Q: The target is an ASCH domain-containing protein from Candidatus Yanofskybacteria, with this sequence: MKRLNFVDEALIPIILGKKRITIRKYREGSHDVTFAQILRAEFPCGLGLLIRVTNTPDKTPLKMLSQDTLERDGYANHEEALADLKNFYPYLTMESDVIAISFEPLGYSISFEDQPLIDARDVAFPAW

The starting binder is a nanobody, numbered sequentially along its chain: EVQLVESGGGLVQAGGSLRLSCVASGIDISDAEVAWYRQPPGNERDWVATIHGGDRYYADSVKGRFTVSRDNAKNTLYLQMNSLEPEDTATYYCWDADRFIWGQGTLVTVSS

Predicted structure:
Amino acid sequence: MKRLNFVDEALIPIILGKKRITIRKYREGSHDVTFAQILRAEFPCGLGLLIRVTNTPDKTPLKMLSQDTLERDGYANHEEALADLKNFYPYLTMESDVIAISFEPLGYSISFEDQPLIDARDVAFPAW
Amino acid sequence: EVQLVESGGGLVQAGGSLRLSCVASGIDISDAEVAWYRQPPGNERDWVATIHGGDRYYADSVKGRFTVSRDNAKNTLYLQMNSLEPEDTATYYCWDADRFIWGQGTLVTVSS
Repeated sequence: MKRLNFVDEALIPIILGKKRITIRKYREGSHDVTFAQILRAEFPCGLGLLIRVTNTPDKTPLKMLSQDTLERDGYANHEEALADLKNFYPYLTMESDVIAISFEPLGYSISFEDQPLIDARDVAFPAW
Repeated sequence: EVQLVESGGGLVQAGGSLRLSCVASGIDISDAEVAWYRQPPGNERDWVATIHGGDRYYADSVKGRFTVSRDNAKNTLYLQMNSLEPEDTATYYCWDADRFIWGQGTLVTVSS
């Protein structure tokens, strides 16, 4: 299963459905995901959850991202997105290829290093 | 598990050279975006250089003096530092930009 790494601070927004898109520097092979593909969102703490890709992602110069795409990832404009991305990719410019991946969480199940944690909403006691 | 371990730091005179190593485990270095950062005493961590595939990027302050490279057979990233200046004194860190994981750092001291 393909994995998509996030900072730990993104875990709660993703679970709550408040973060449904990620804009990142395009990397051939790593970001070649397709519509409806199931990924594991991974965090440095070892937690993860399943997400489903909800767009057809394609690489594009950062300056060419739509305003809607920027606002969906919480940026007011291209300059704000560039400043944030430079925390990870200091060499990045407005001409650099980026990719916007839209996604939704698949349920509320959280796992640790691929080990499922119990989701209390699904099971409380054995059913007869 | 991804691990990055830096080594090769030490004391060197201004104008000298030093080569740092970052041994990676849990990743294939040929597929990773890996960077060197440095933290001068009492200051914030600054970017130095990045390598990904065949692409190399440098901070303006080190261009022409530092070279980032890798040895895929040893799964190791290198930073060759030439023409060292006292301002290069810092703890140098390896960074995995794909997984957001830091190494523990290696100290470089450049004496005047």

A: All structures and outcomes here are computed predictions, and no binding has been measured.

Q: Is the binder edit Tyr57→Lys predicted to enhance binding to the target?

A: No, it is predicted to reduce binding, so the starting design remains the parent sequence, on which the next variant is built. Tyr57, in CDR2, rests against the target's Tyr91, and lysine still reaches that residue. A flexible, charged chain is probably a poorer partner for the ring than another aromatic side chain.

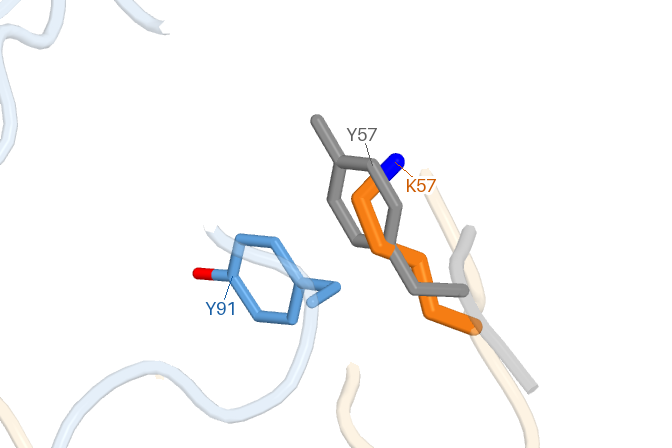
Tyr57→Lys is shown beside target Tyr91, with the old side chain in gray, the new one in orange and the target residue in blue. Each close-up shows one of several predicted models, with close polar atoms joined by dashes; the text counts only contacts that most of the models share.

Q: Should I worry that Ala32→Asp might wreck binding?

A: No, the prediction leaves binding about where it was. Neither alanine nor aspartate at this CDR1 position keeps up a contact with the target, which may be why the added charge is tolerated. Elsewhere, binder Ile101 comes to lie against target Pro44, to no clear benefit. The parent sequence is unchanged.

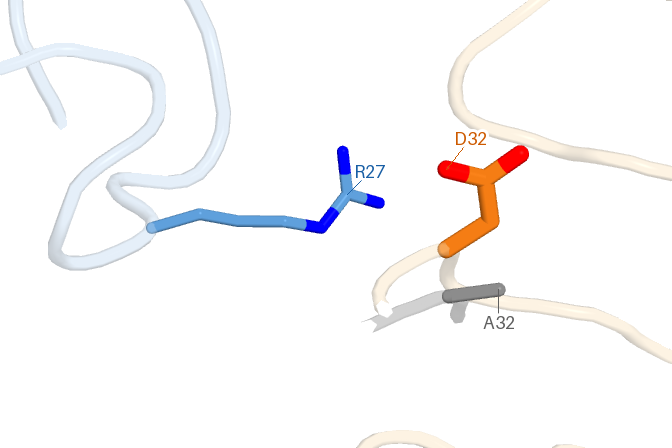
Ala32→Asp is shown with target Arg27.

Q: Does the Tyr57→Trp/Ala97→Val variant retain less predicted affinity than the parent sequence?

A: No, it is predicted to hold more, and it becomes the parent sequence. In CDR3, Ala97 only grazes target Phe88 and Tyr89, whereas valine packs against both. Trp57 keeps an aromatic face on target Tyr91. Binder Phe100 also gains contact with target Pro44, while binder Asp98 loses a backbone hydrogen bond to target Asn5. Fuller hydrophobic coverage of the target's rings is a plausible explanation, though neither edit can be credited alone.

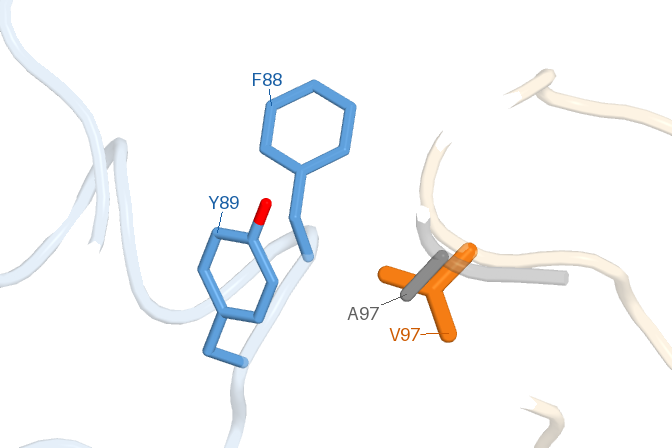
Ala97→Val is shown with target Phe88 and Tyr89.

Q: Is Glu33→Trp/Arg99→Glu/Phe100→Met expected to enhance binding?

A: No, predicted binding falls sharply, and the variant cannot be placed reliably on the target. In the parent sequence, Glu33 of CDR1 forms salt bridges with target Lys25 and Arg27 and a hydrogen bond with Tyr91. In CDR3, Phe100 sits against target Asn5, Phe6, Val7, Pro44 and Phe88, while binder Arg99 only brushes the surface. Tryptophan cannot replace those salt bridges, which is one likely cost, but the three effects cannot be separated.

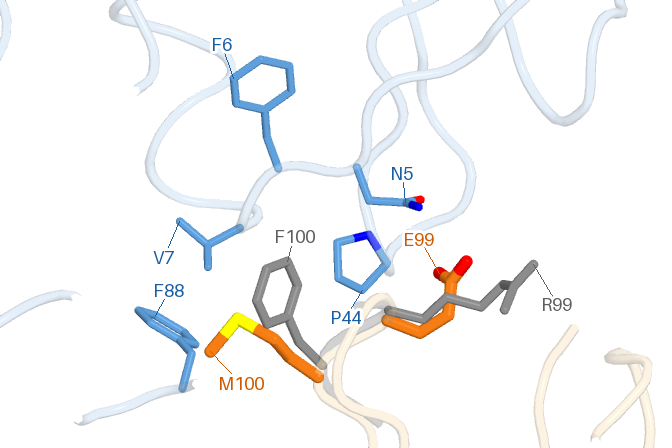
Arg99→Glu/Phe100→Met is shown with target Asn5, Phe6, Val7, Pro44 and Phe88, with the variant laid onto the parent sequence's pose.

Q: I'm worried His52→Gln/Asp98→Ser/Phe100→Val might damage binding. Should I be?

A: Yes, binding is predicted to worsen, and the binder shifts on the target. Gln52 in CDR2 lies against target Arg27 much as histidine does. Ser98, however, gives up the salt bridge to Arg27 and only skims target Ala124, Phe125 and Pro126, and Val100 has no lasting contact where phenylalanine was well seated. Losing both CDR3 anchors may be what lets the binder move.

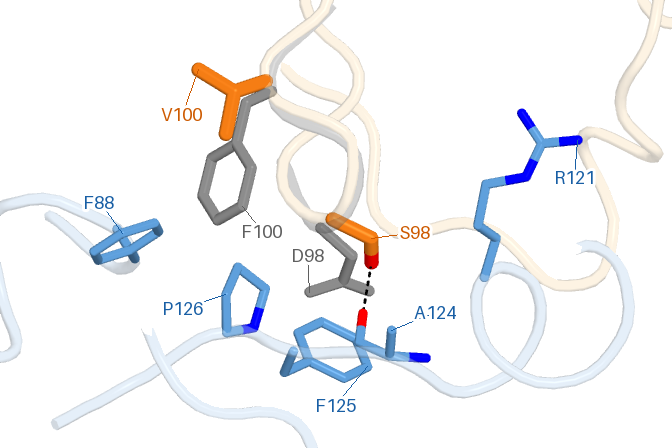
Asp98→Ser/Phe100→Val is shown with target Phe88, Arg121, Ala124, Phe125 and Pro126, with the old binder laid onto the new pose.

Q: Does Trp57→Tyr/Asp98→Leu retain less computed affinity than the parent sequence?

A: Yes, it is computed to retain less. Tyr57 still meets target Tyr91, but Leu98 makes only glancing contact with target Asn5 and Arg27, and the binder changes position. Leucine resembles aspartate in shape but has no charge, so the missing salt bridge to Arg27 is a reasonable suspect. The smaller ring at position 57 may also contribute.

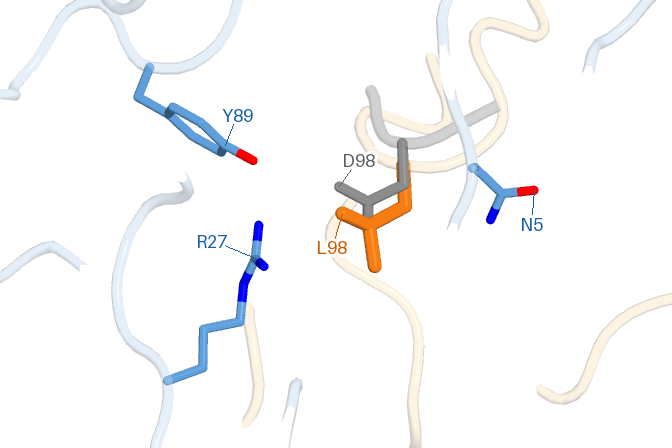
Asp98→Leu is shown with target Asn5, Arg27 and Tyr89.

Q: Does Val97→Ala/Phe100→Arg enhance modelled binding?

A: No, it greatly reduces modelled binding, and no dependable arrangement of the complex emerges. Val97 and Phe100 both lean on target Phe88 in the parent sequence, along with its largely nonpolar surroundings. Shrinking one side chain and putting a charge on the other presumably undermines that packing from two sides.

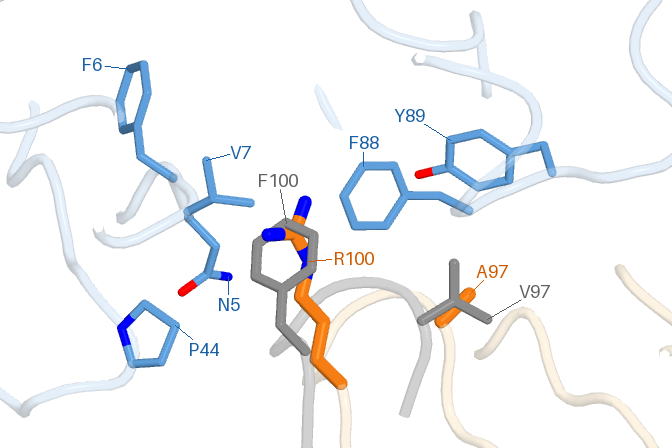
Val97→Ala/Phe100→Arg is shown with target Asn5, Phe6, Val7, Pro44, Phe88 and Tyr89.

Q: Is there reason to fear that Trp57→Lys/Asp98→Leu harms binding?

A: Yes, binding is predicted to be far worse, and the binder's placement is too uncertain to read new contacts. The edits remove the ring that meets target Tyr91 and the charge that pairs with target Arg27. The earlier variant with Leu98 and Tyr57 suffers less, and it differs only at position 57, which again suggests that an aromatic residue suits Tyr91 better than lysine does.

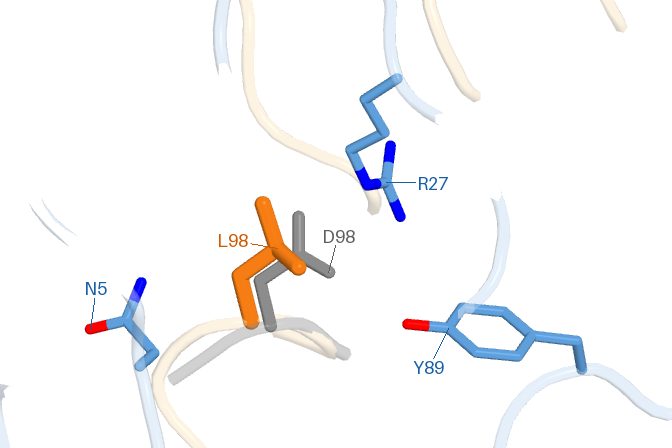
Asp98→Leu is shown with target Asn5, Arg27 and Tyr89, with the variant laid onto the parent sequence's pose.

Q: Does His52→Gly leave less predicted affinity than the parent sequence has?

A: No, predicted affinity is about the same. Glycine gives up most of histidine's contact with target Arg27, but binder Asp31 in CDR1 gains a backbone hydrogen bond to that arginine, so the loss and gain may cancel. The edit is not kept, and the parent sequence still carries only Tyr57→Trp/Ala97→Val.

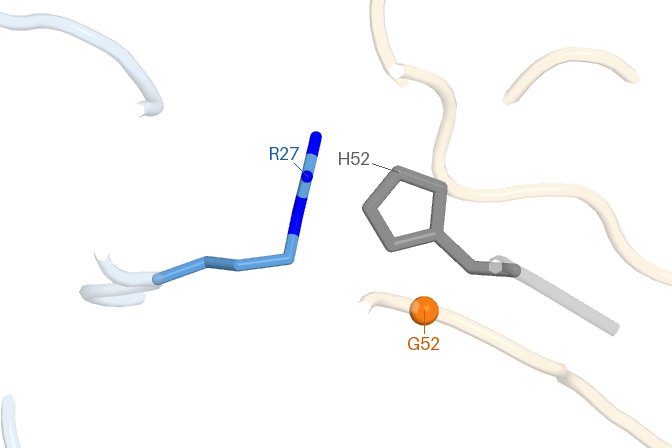
His52→Gly is shown with target Arg27.

Q: Is Asp98→Gln/Phe100→Val predicted to strengthen binding?

A: No, it is predicted to weaken it. The binder shifts, and both positions leave their old partners: Gln98 settles on target Ala124 and Phe125, and Val100 on Phe125. Binder Glu33 also loses its salt bridge to target Arg27, and binder Val97 its contact with target Phe88. The new packing apparently does not make up for the original charge pairs and hydrophobic fit.

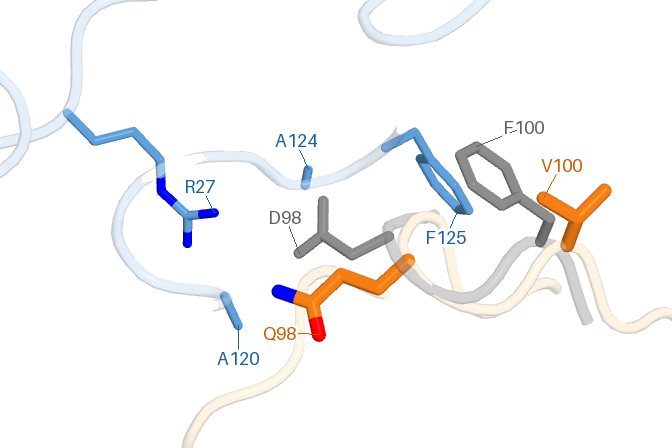
Asp98→Gln/Phe100→Val is shown with target Arg27, Ala120, Ala124 and Phe125, with the old binder laid onto the new pose.

Q: Should I be concerned about what Glu33→Trp/Trp57→Arg does to binding?

A: Yes, a large loss of binding is predicted, with no trustworthy model of the complex. The variant removes the acid that pairs with target Lys25 and Arg27, and it replaces the ring on target Tyr91 with a positive side chain. A more positive binder face probably suits this basic patch poorly, and tryptophan may be too bulky at position 33, though neither effect is isolated.

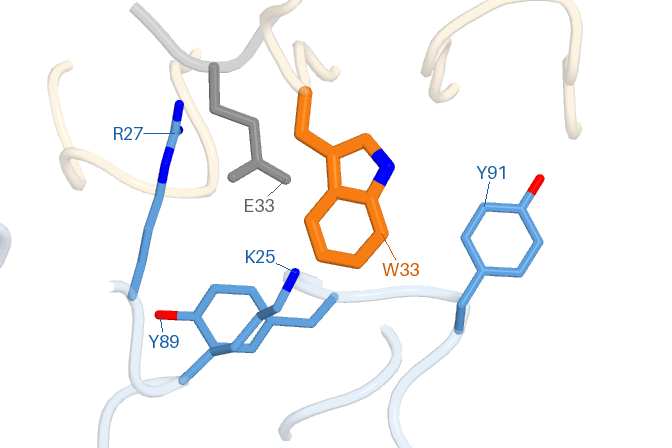
Glu33→Trp is shown with target Lys25, Arg27, Tyr89 and Tyr91.

Q: Is Ala32→Asp/Arg99→Lys/Phe100→Leu expected to retain less affinity than the parent sequence?

A: No, it is expected to hold more, and all three edits join the parent sequence. Leu100 keeps phenylalanine's contacts with target Asn5, Phe6, Val7, Pro44 and Phe88, so this site does not seem to require a ring. Asp32 still has no stable partner on the target, Lys99 only grazes target Asn5, and binder Asp98 recovers its backbone hydrogen bond to Asn5. Leucine may let CDR3 sit more comfortably, but the gain belongs to the combination.

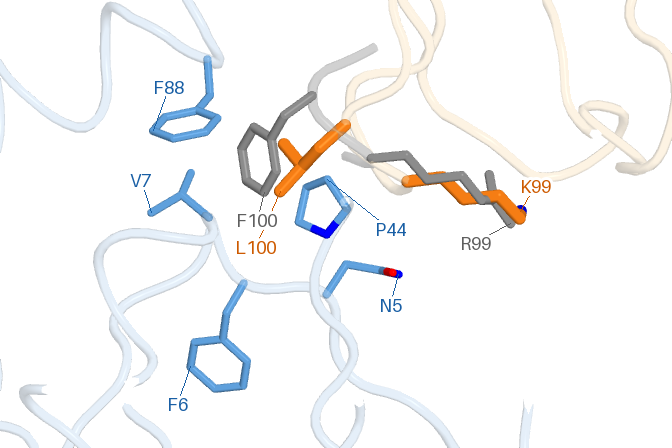
Arg99→Lys/Phe100→Leu is shown with target Asn5, Phe6, Val7, Pro44 and Phe88.

Q: Does Val97→Tyr enhance predicted binding?

A: No, predicted binding drops steeply, and the binder no longer finds a convincing position. Valine fits against target Phe88 and Tyr89, and tyrosine is much longer, with a polar tip. The likely reading is a confined space that alanine underfills, valine suits and tyrosine overcrowds.

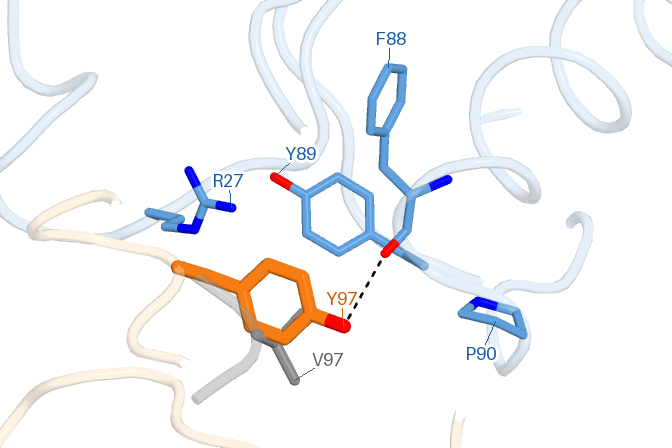
Val97→Tyr is shown with target Arg27, Phe88, Tyr89 and Pro90.

Q: I'm worried Trp95→Met might spoil binding. Is that justified?

A: Yes, binding is predicted to become much worse. Trp95 in CDR3 rests on target Phe88, while methionine holds no consistent contact with the target. A new hydrogen bond from binder His52 to target Arg27 does not compensate. The broad, rigid indole may both cover Phe88 and brace CDR3, although the contacts alone do not explain so large a loss.

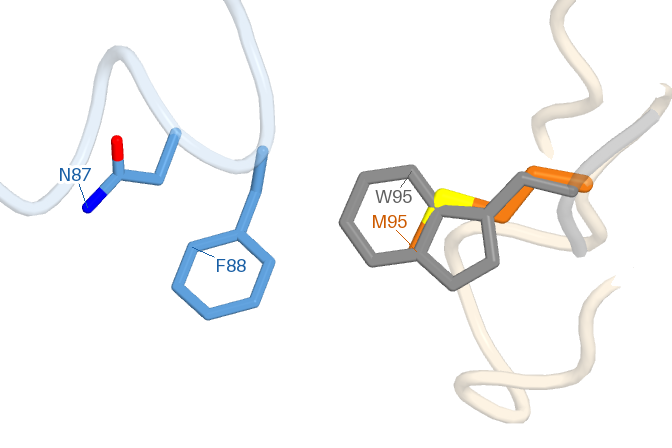
Trp95→Met is shown with target Asn87 and Phe88.

Q: With Asp32, Lys99 and Leu100 now in place, does His52→Gly retain less modelled affinity than the parent sequence?

A: No, here it is modelled to hold more, and the edit is carried forward. As before, glycine nearly loses touch with target Arg27, and binder Asp31 gains a backbone hydrogen bond to it. This time binder Glu33 also packs against target Tyr91, and binder Trp57 against target Lys25. Removing the side chain may let its neighbours close in. Since the same edit is neutral in the earlier parent sequence, its benefit seems to depend on the rest of the binder.

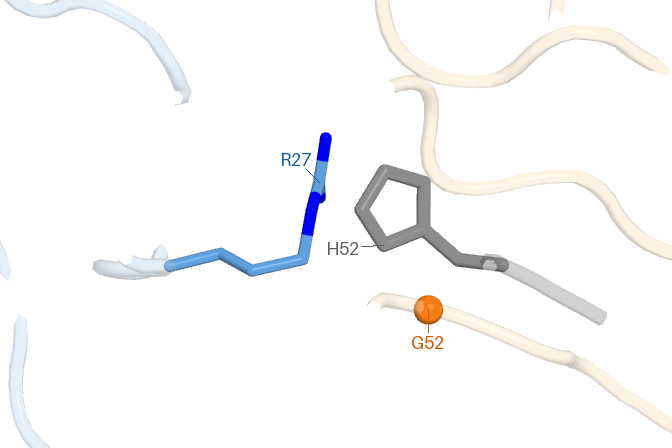
His52→Gly is shown with target Arg27.

Q: Is Gly52→Trp computed to enhance binding?

A: No, it is computed to reduce binding, so Gly52 stays. Tryptophan does lie against target Arg27, but binder Asp31 loses its hydrogen bond there, and the packing of Glu33 on target Tyr91 and of Trp57 on target Lys25 disappears. These are the very contacts that come with glycine, which suggests that bulk here holds the neighbouring residues away.

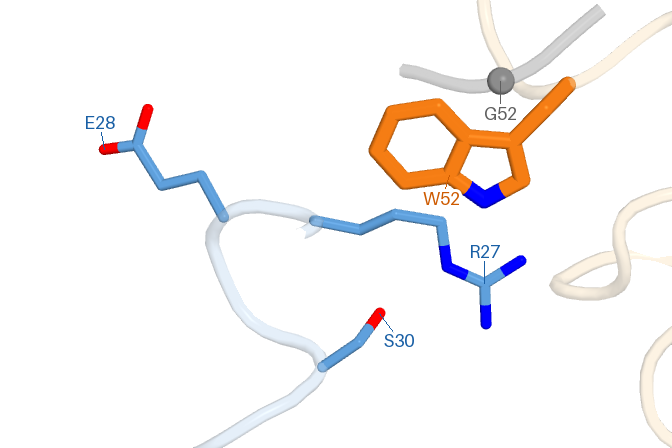
Gly52→Trp is shown with target Arg27, Glu28 and Ser30.

Q: Which design comes out best overall?

A: The one carrying Ala32→Asp/His52→Gly/Tyr57→Trp/Ala97→Val/Arg99→Lys/Phe100→Leu. It is predicted to bind far better than the starting design, and its interface is modelled with confidence. Its sequence is: EVQLVESGGGLVQAGGSLRLSCVASGIDISDDEVAWYRQPPGNERDWVATIGGGDRWYADSVKGRFTVSRDNAKNTLYLQMNSLEPEDTATYYCWDVDKLIWGQGTLVTVSS

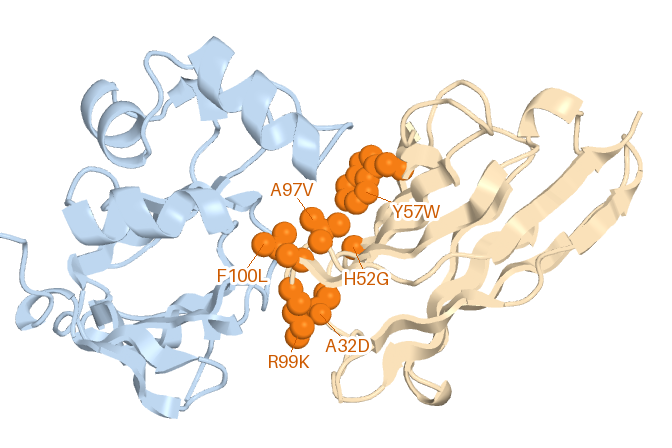
The whole final complex is shown with the target in pale blue, the binder in pale orange and the side chains that differ from the start as orange spheres.

Q: What does this target want from a binder?

A: The predictions favor acidic side chains facing its basic patch: binder Glu33 pairs with target Lys25 and Arg27, and binder Asp98 with Arg27. They also favor close packing over the target's stretch from Phe88 to Tyr91. That comes from the binder's Trp95, a compact hydrophobic residue such as valine at 97, and an aromatic at 57, alongside the unedited Trp47 and Thr50. Binder position 100 is best served by leucine or phenylalanine, which reach target Asn5, Phe6, Val7, Pro44 and Phe88. Glycine at binder position 52 is neutral or helpful, depending on the background.

Among single edits to the binder, the predictions disfavor lysine at 57, methionine at 95, tyrosine at 97 and tryptophan at 52. Variants that remove the acid at 33 or 98, or put valine, methionine or arginine at 100, also fare worse, though those edits always come with others, so their individual costs are less certain.